The binder covered a surface of the target, a WYL domain-containing protein from Burkholderiales, made up of the N-terminal helix, neighboring strands and the C-terminal tail. This surface combined exposed phenylalanines and backbone groups with a few charged side chains.

Target sequence: MKTEITEAISQMVTIELRYSGYIRTVEPHAYGRDKSGEEILRCFQVSGGSESGEVTGWKLLKVADAYAIQRTKTKFSPRPEYRRNDRAMQFMFCQL

Starting binder, a 79-residue minibinder: QLVEEIEREFQEFLQFYQREIQQAEQQLQQVQQAGGAGSGQNRAERRSLEERLRLLKRQMRELKDDFRRYIRQYRRQQQ

The predicted pose of the binder on its target:
């Protein structure tokens, strides 16, 4: 269990993390396992970099590739386009 | 094996939710017992704790439902 992710979702605070060589700040919305057994995080990136060059928007991150995961003190509300019960998740650990 | 990991993870997340709910309930009780001082501020704090508690309870219920669904699917694949 990645306690920082679960606490961030339950407290509705952003996460700062390193992913694919970039520092990112994201709004975590759902955390679970996909069909292949990978832990995944559905989040909205609010700042930082990405491989695609899109620095803002919805992301589905592999938790195994995320490092230096830390909650921030910045609160957020669920995005209005967020859809619960993400079909990417075979088993849902935590969601908004 | 994946099913064993899911079973272990279920217990870990269940314990996380149980602890968080217990802590939120204790904080809510403390705010309610102190309720004479600064009534507007105490109401805002109480409401925030109630919202958090509502979210945690929903998340725990969903975890349990999702685990039952996963185990049911796993058993069908073993037949």
């Amino acid at each position: 269990m990645k306690t920082e992710i679960t606490e961030a979702i339950s407290q509705m605070v952003t996460i700062e993390l390193r992913y694919s060589g970039y520092i990112r700040t994201v709004e975590p919305h759902a955390y679970g396992r996909d069909k292949s057994g990978e832990e995944i995080l559905r989040c909205f990136q609010v700042s930082g970099g990405s491989e695609s060059g899109e620095v803002t928007g919805w992301k589905l991150l592999k938790v195994a590739d995320a490092y230096a995961i830390q909650r921030t003190k910045t609160k957020f509300s669920p995005r209005p386009e967020y859809r619960r019960n993400d079909r990417a998740m075979q088993f849902m650990f935590c969601q908004l | 094996q994946l099913v064993e990991e899911i079973e272990r993870e279920f217990q870990e997340f269940l314990q996380f939710y149980q602890r968080e709910i217990q802590q939120a309930e204790q904080q809510l009780q403390q705010v309610q017992q102190a309720g004479g001082a600064g009534s507007g501020q105490n109401r805002a704090e109480r409401r925030s704790l109630e919202e958090r508690l509502r979210l945690l309870k929903r998340q725990m219920r969903e975890l349990k439902d999702d685990f039952r669904r996963y185990i049911r699917q796993y058993r069908r694949q073993q037949q």

All structures and binding effects described here were predicted, and none were measured. The binder's first helix lay against target Met1, Thr6, Arg33 and Phe93, while its second ran along target Gln90 to Leu96. Each step put mutations into the parent sequence, meaning the best binder up to that point.

The first step was F13Y/R69L. Binder Phe13 had rested against target Met1, Thr6, Tyr31 and Phe93, and binder Arg69 had hydrogen-bonded to the backbone of target Gln90. The variant was predicted to bind more loosely than the parent sequence and was dropped. Tyr13 lost target Met1, and Leu69 made no lasting contact. Either the added hydroxyl or the missing hydrogen bond could have been responsible.

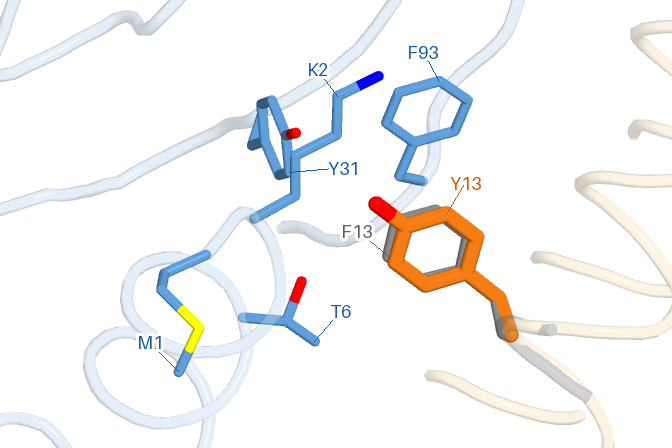
Close-up of F13Y with target Met1, Thr6, Tyr31 and Phe93, showing the old side chain in gray, the new one in orange and target residues in blue. In every panel, a dashed line is a polar contact in that particular model; the text goes by what most predictions agree on, which may be fewer bonds.

F13I changed the same ring on its own. When it was introduced, predicted binding weakened, and the parent sequence stayed. Ile13 kept target Met1 and Phe93 but missed Thr6 and Tyr31, suggesting that a short, β-branched side chain filled this site less well.

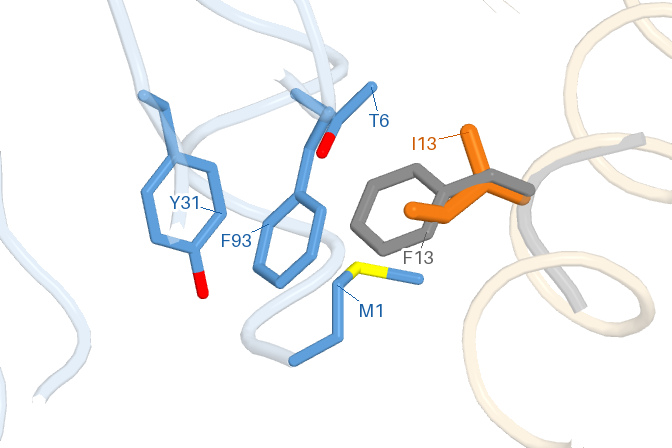
Close-up of F13I with target Met1, Thr6, Tyr31 and Phe93.

L63G removed a second-helix side chain that had leaned on target Phe91. It was predicted to disfavor binding strongly and was discarded. No reliable bound arrangement emerged, plausibly because glycine both removes hydrophobic contact and destabilizes helices.

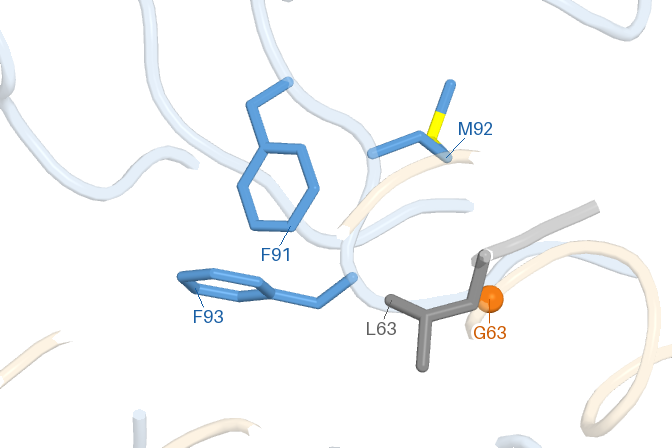
Close-up of L63G with target Phe91, Met92 and Phe93.

Next came Y17F/Q23R. Binder Tyr17 had hydrogen-bonded to the backbone of target Phe93, while binder Gln23 had no persistent partner. This variant was expected to bind more tightly and became the parent sequence. Phe17 settled against target Cys94, binder Leu63 reached target Phe93, and Arg23 stayed unengaged. Nonpolar packing may have outweighed the loss of hydrogen bonds from binder positions 17 and 69, though neither mutation was tried alone.

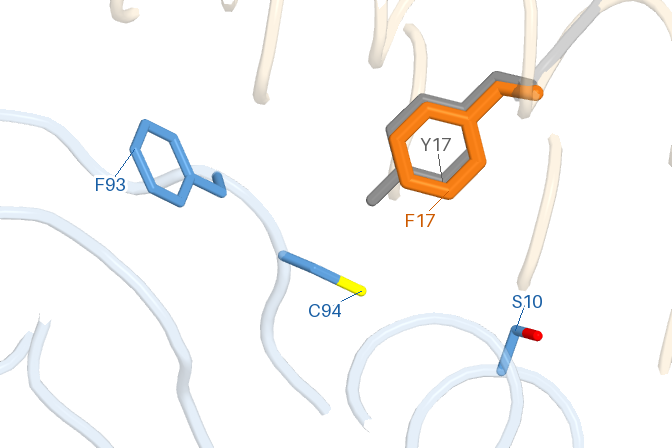
Close-up of Y17F with target Ser10, Phe93 and Cys94.

Q59I replaced a glutamine that touched target Cys94 and hydrogen-bonded to the backbone of target Gln95. With it in place, predicted binding was essentially unchanged, and it was not kept. Ile59 retained the Cys94 contact without the hydrogen bond, which therefore seemed dispensable.

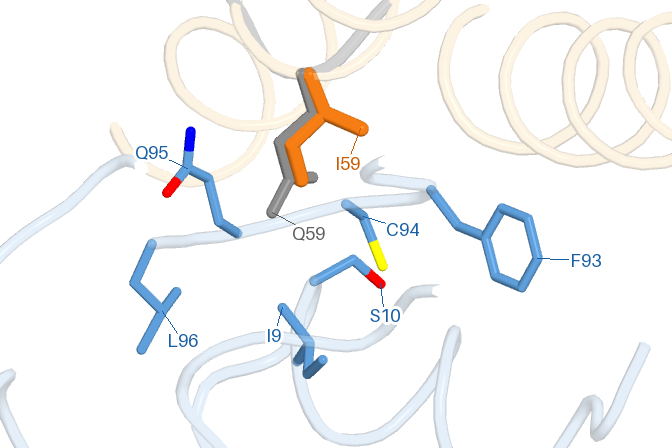
Close-up of Q59I with target Ser10, Cys94 and Gln95.

D66N altered an aspartate that lay on target Phe91 and hydrogen-bonded to the backbone of target Met92. It favored binding in the prediction and joined the parent sequence. Asn66 had the same partners, so contacts alone did not explain the gain. A neutral amide may be cheaper to bury beside an aromatic ring, and it can donate hydrogen bonds as well as accept them.

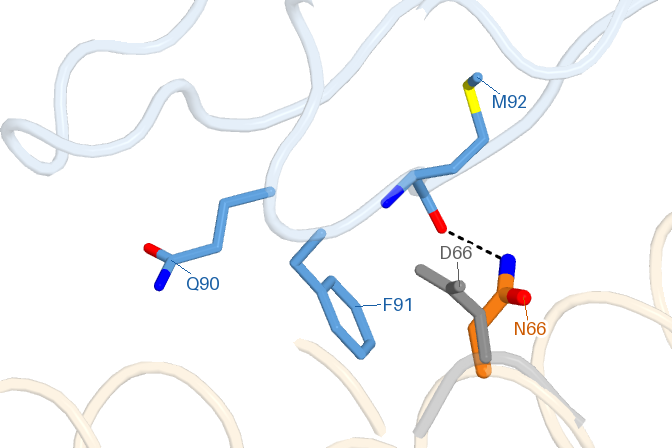
Close-up of D66N with target Gln90, Phe91 and Met92.

Q59N shortened the side chain bonded to the backbone of target Gln95. Predicted binding was on par with the parent sequence, which was retained. Asn59 preserved that bond and touched target Cys94, while binder Arg58 lost its own bond to Gln95. The position appeared to allow some variety.

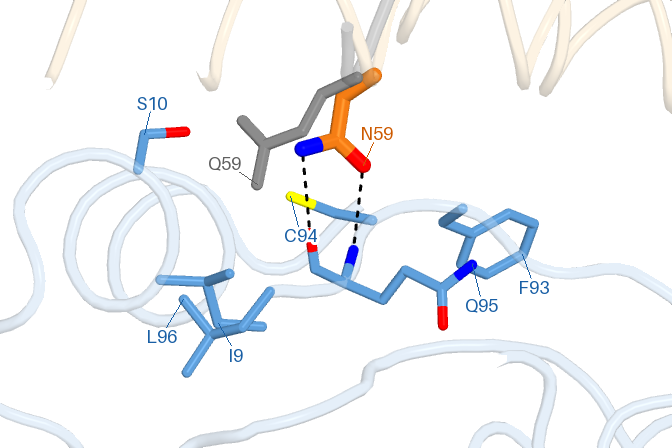
Close-up of Q59N with target Ser10, Cys94 and Gln95.

In E9F/R52Y/L55V, binder Glu9 had formed a salt bridge with target Arg33, touched target Phe93 and sat near the like charge of target Glu39. Binder Arg52 had grazed target Ser10 and Gln11, and binder Leu55 had contacted Ser10. Together the mutations weakened predicted binding and were dropped. Phe9 lay against target Arg33, Glu39 and Phe93, Tyr52 against Ser10 and Gln11, and Val55 against Ser10. The added packing perhaps failed to repay the loss of the salt bridge and of binder Arg58's bonds to the target's tail.

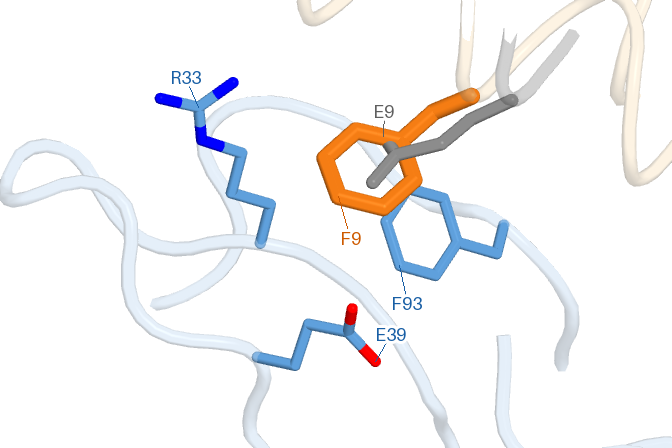
Close-up of E9F with target Arg33, Glu39 and Phe93.

E62K reversed the charge of a residue salt-bridged to target Arg84. It was predicted to disfavor binding strongly and was set aside. Lys62 only brushed target Gln95, and binder Arg58 and Asn66 lost hydrogen bonds to the target backbone. With binder Arg58 already near Arg84, the lysine probably replaced an attraction with further repulsion.

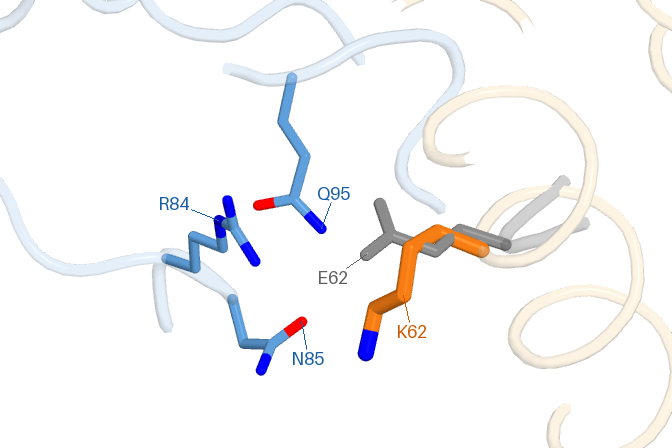
Close-up of E62K with target Arg84, Asn85 and Gln95.

F13I/F16W/F17Q changed the binder's phenylalanine cluster: Phe13 in its site by target Phe93, Phe16 on target Met1, Thr6 and Glu7, and Phe17 on target Cys94. The variant was modelled as about level with the parent sequence and was not adopted. Ile13 again held only target Met1 and Phe93, Trp16 met target Glu7 and Ser10, and Gln17 found no regular partner. Since F13I alone had hurt an earlier parent, something here may have compensated, possibly the larger tryptophan.

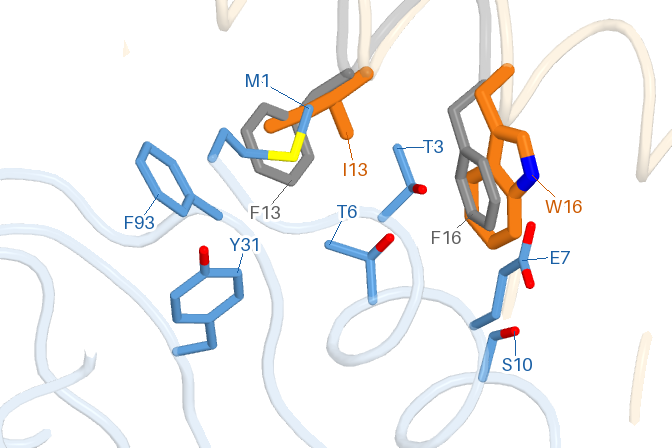
Close-up of F16W and F13I with target Met1, Thr6, Glu7, Ser10 and Phe93.

E12Q/F13N/Q59H involved binder Glu12, which skimmed target Met1, along with Phe13 in its largely nonpolar site and Gln59, bonded to the target Gln95 backbone. Predicted binding fell sharply, and the set was discarded. The complex could not be modelled with confidence. Polar asparagine at position 13 was a reasonable suspect, although the other mutations could have contributed.

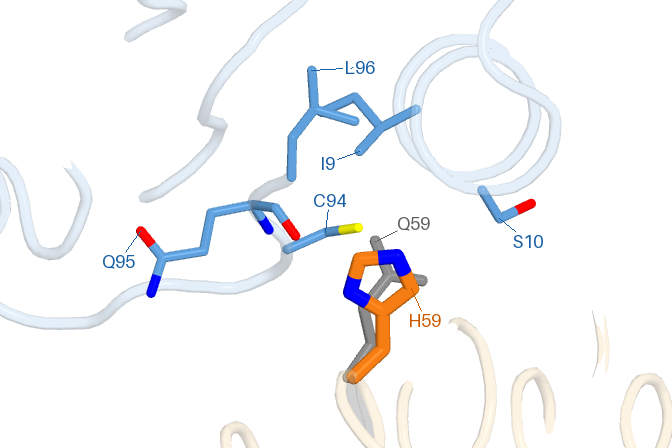
Close-up of Q59H with target Ser10, Cys94 and Gln95.

L63F enlarged the leucine resting on target Phe91. Its predicted influence on binding was neutral, so leucine remained. Phe63 spanned target Phe91 and Phe93, but binder Glu5 lost its salt bridge to target Arg33 and binder Ile6 left Phe91. Gains and losses may have cancelled.

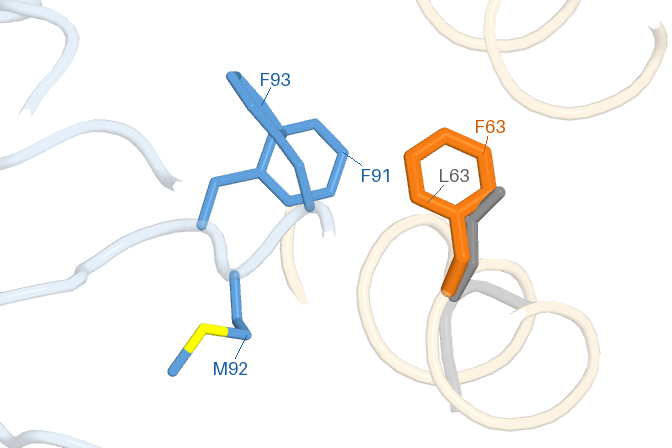
Close-up of L63F with target Phe91, Met92 and Phe93.

F16S/R58K/E62F touched both helices. Binder Phe16 had covered target Met1, Thr6 and Glu7, Arg58 had bonded to the backbone of target Gln95 and Leu96, and Glu62 had paired with target Arg84. The variant was expected to bind far more loosely and was dropped. No dependable placement was found, perhaps because packing and a salt bridge were removed together.

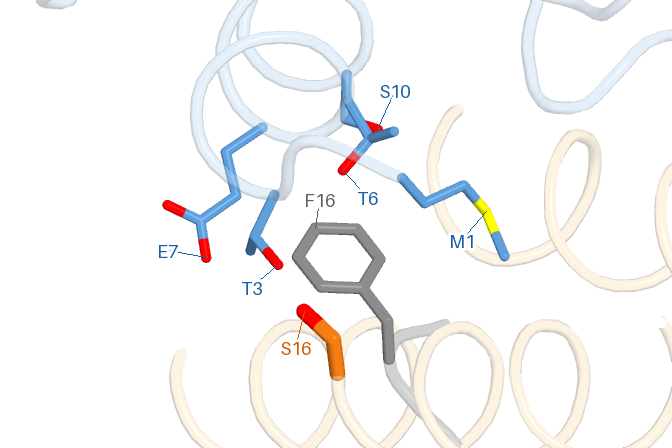
Close-up of F16S with target Met1, Thr6 and Glu7.

F17L/E62Y replaced the binder's ring on target Cys94 and its partner for target Arg84. When the pair was introduced, predicted binding weakened greatly, and the parent sequence stood. The binder shifted, with Leu17 just reaching target Ser10 and Tyr62 lying on target Met92. Loss of the Arg84 salt bridge was again a likely contributor, though Leu17's share was unknown.

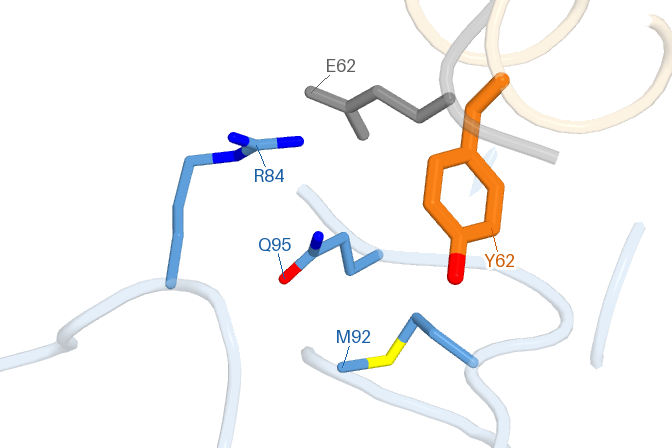
Close-up of E62Y with target Arg84, Met92 and Gln95.

E9W/F16H changed the glutamate paired with target Arg33 and the ring covering target Met1, Thr6 and Glu7. It was predicted to disfavor binding strongly and was not kept. Trp9 touched only target Phe93, while His16 retained the old partners. The lost salt bridge, as in the E9F variant, or the more polar ring at position 16 could have accounted for the drop.

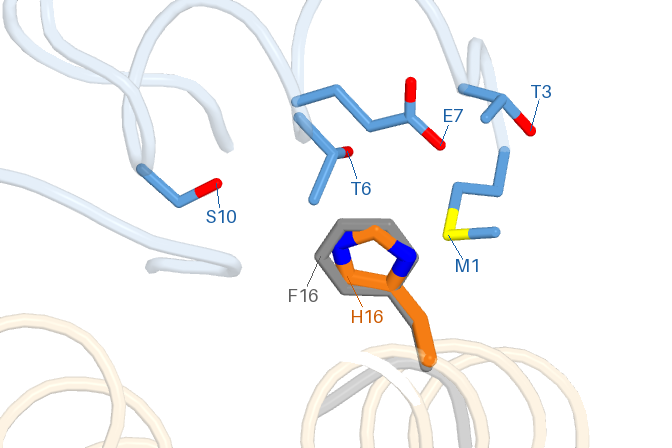
Close-up of F16H with target Met1, Thr6 and Glu7.

L2H replaced a leucine in only glancing contact with target Arg33 and Gln90. Predicted binding matched the parent sequence, which stayed. His2 made no sustained contact, suggesting that this edge position contributed little.

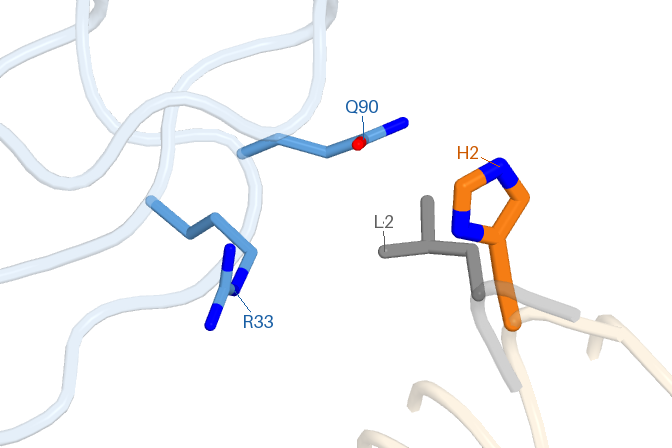
Close-up of L2H with target Arg33 and Gln90.

In E5Q/F13L/F16L, binder Glu5 had been salt-bridged to target Arg33, Phe13 had met target Met1, Thr6, Tyr31 and Phe93, and Phe16 had met Met1, Thr6 and Glu7. With these mutations, predicted binding improved, and they were kept. Gln5 only grazed Arg33, which still paired with binder Glu9. Leu13 held target Met1, Phe93 and, unlike isoleucine, Thr6, while Leu16 lay on target Thr3 and Thr6. The leucines may have fitted the target's helix more comfortably, but no single mutation could be credited.

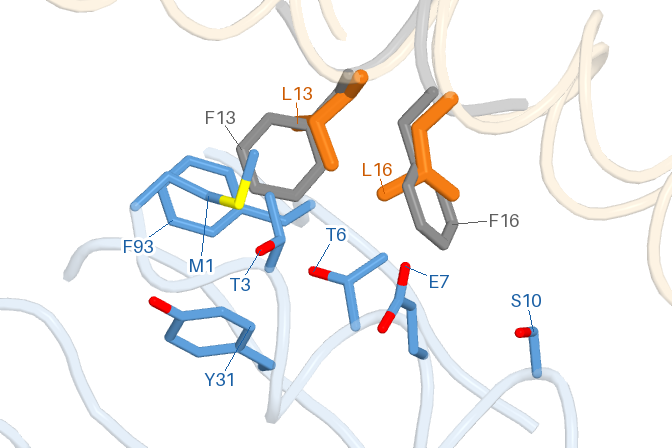
Close-up of F13L and F16L with target Met1, Thr3, Thr6 and Phe93.

The best design overall carried E5Q/F13L/F16L/Y17F/Q23R/D66N. It had a confidently modelled interface and was predicted to bind far better than the starting binder.

Final sequence: QLVEQIEREFQELLQLFQREIQRAEQQLQQVQQAGGAGSGQNRAERRSLEERLRLLKRQMRELKDNFRRYIRQYRRQQQ

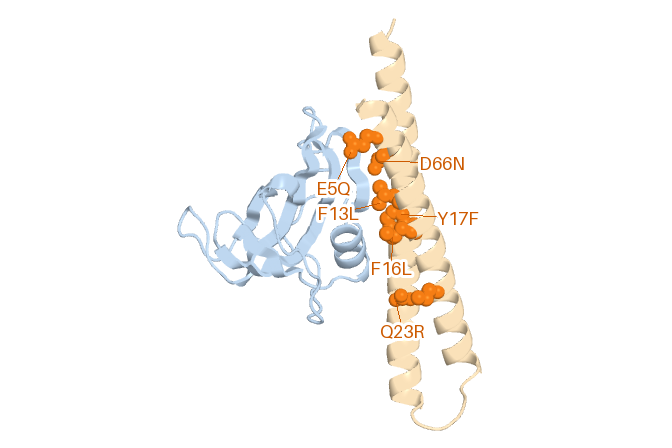
The whole final complex, with the target in pale blue, the binder in pale orange and side chains that differ from the start as orange spheres.

Overall, the predictions favored nonpolar cover for target Met1, Thr6, Phe91, Phe93 and Cys94. In the best design this came from binder Leu13, Leu16 and Phe17, a set supported only in combination with other mutations, and from Ile6, Leu63, Phe67 and Tyr70 on target Phe91. Binder position 63 accepted leucine or phenylalanine, and position 66 preferred neutral asparagine to aspartate beside the target Met92 backbone.

The predictions also favored an acidic partner for each of the target's interface arginines: binder Glu62 for Arg84 and, less certainly, binder Glu9 for Arg33. Binder Glu5 was dispensable in the combination tried, and positions 2 and 59 tolerated some change. The clearest things to avoid were glycine at binder position 63 and a positive charge at 62, followed by isoleucine alone at 13. Aromatics at 9 or 62 and polar residues at 13 or 16 appeared only in combined variants, all of which were predicted to bind worse.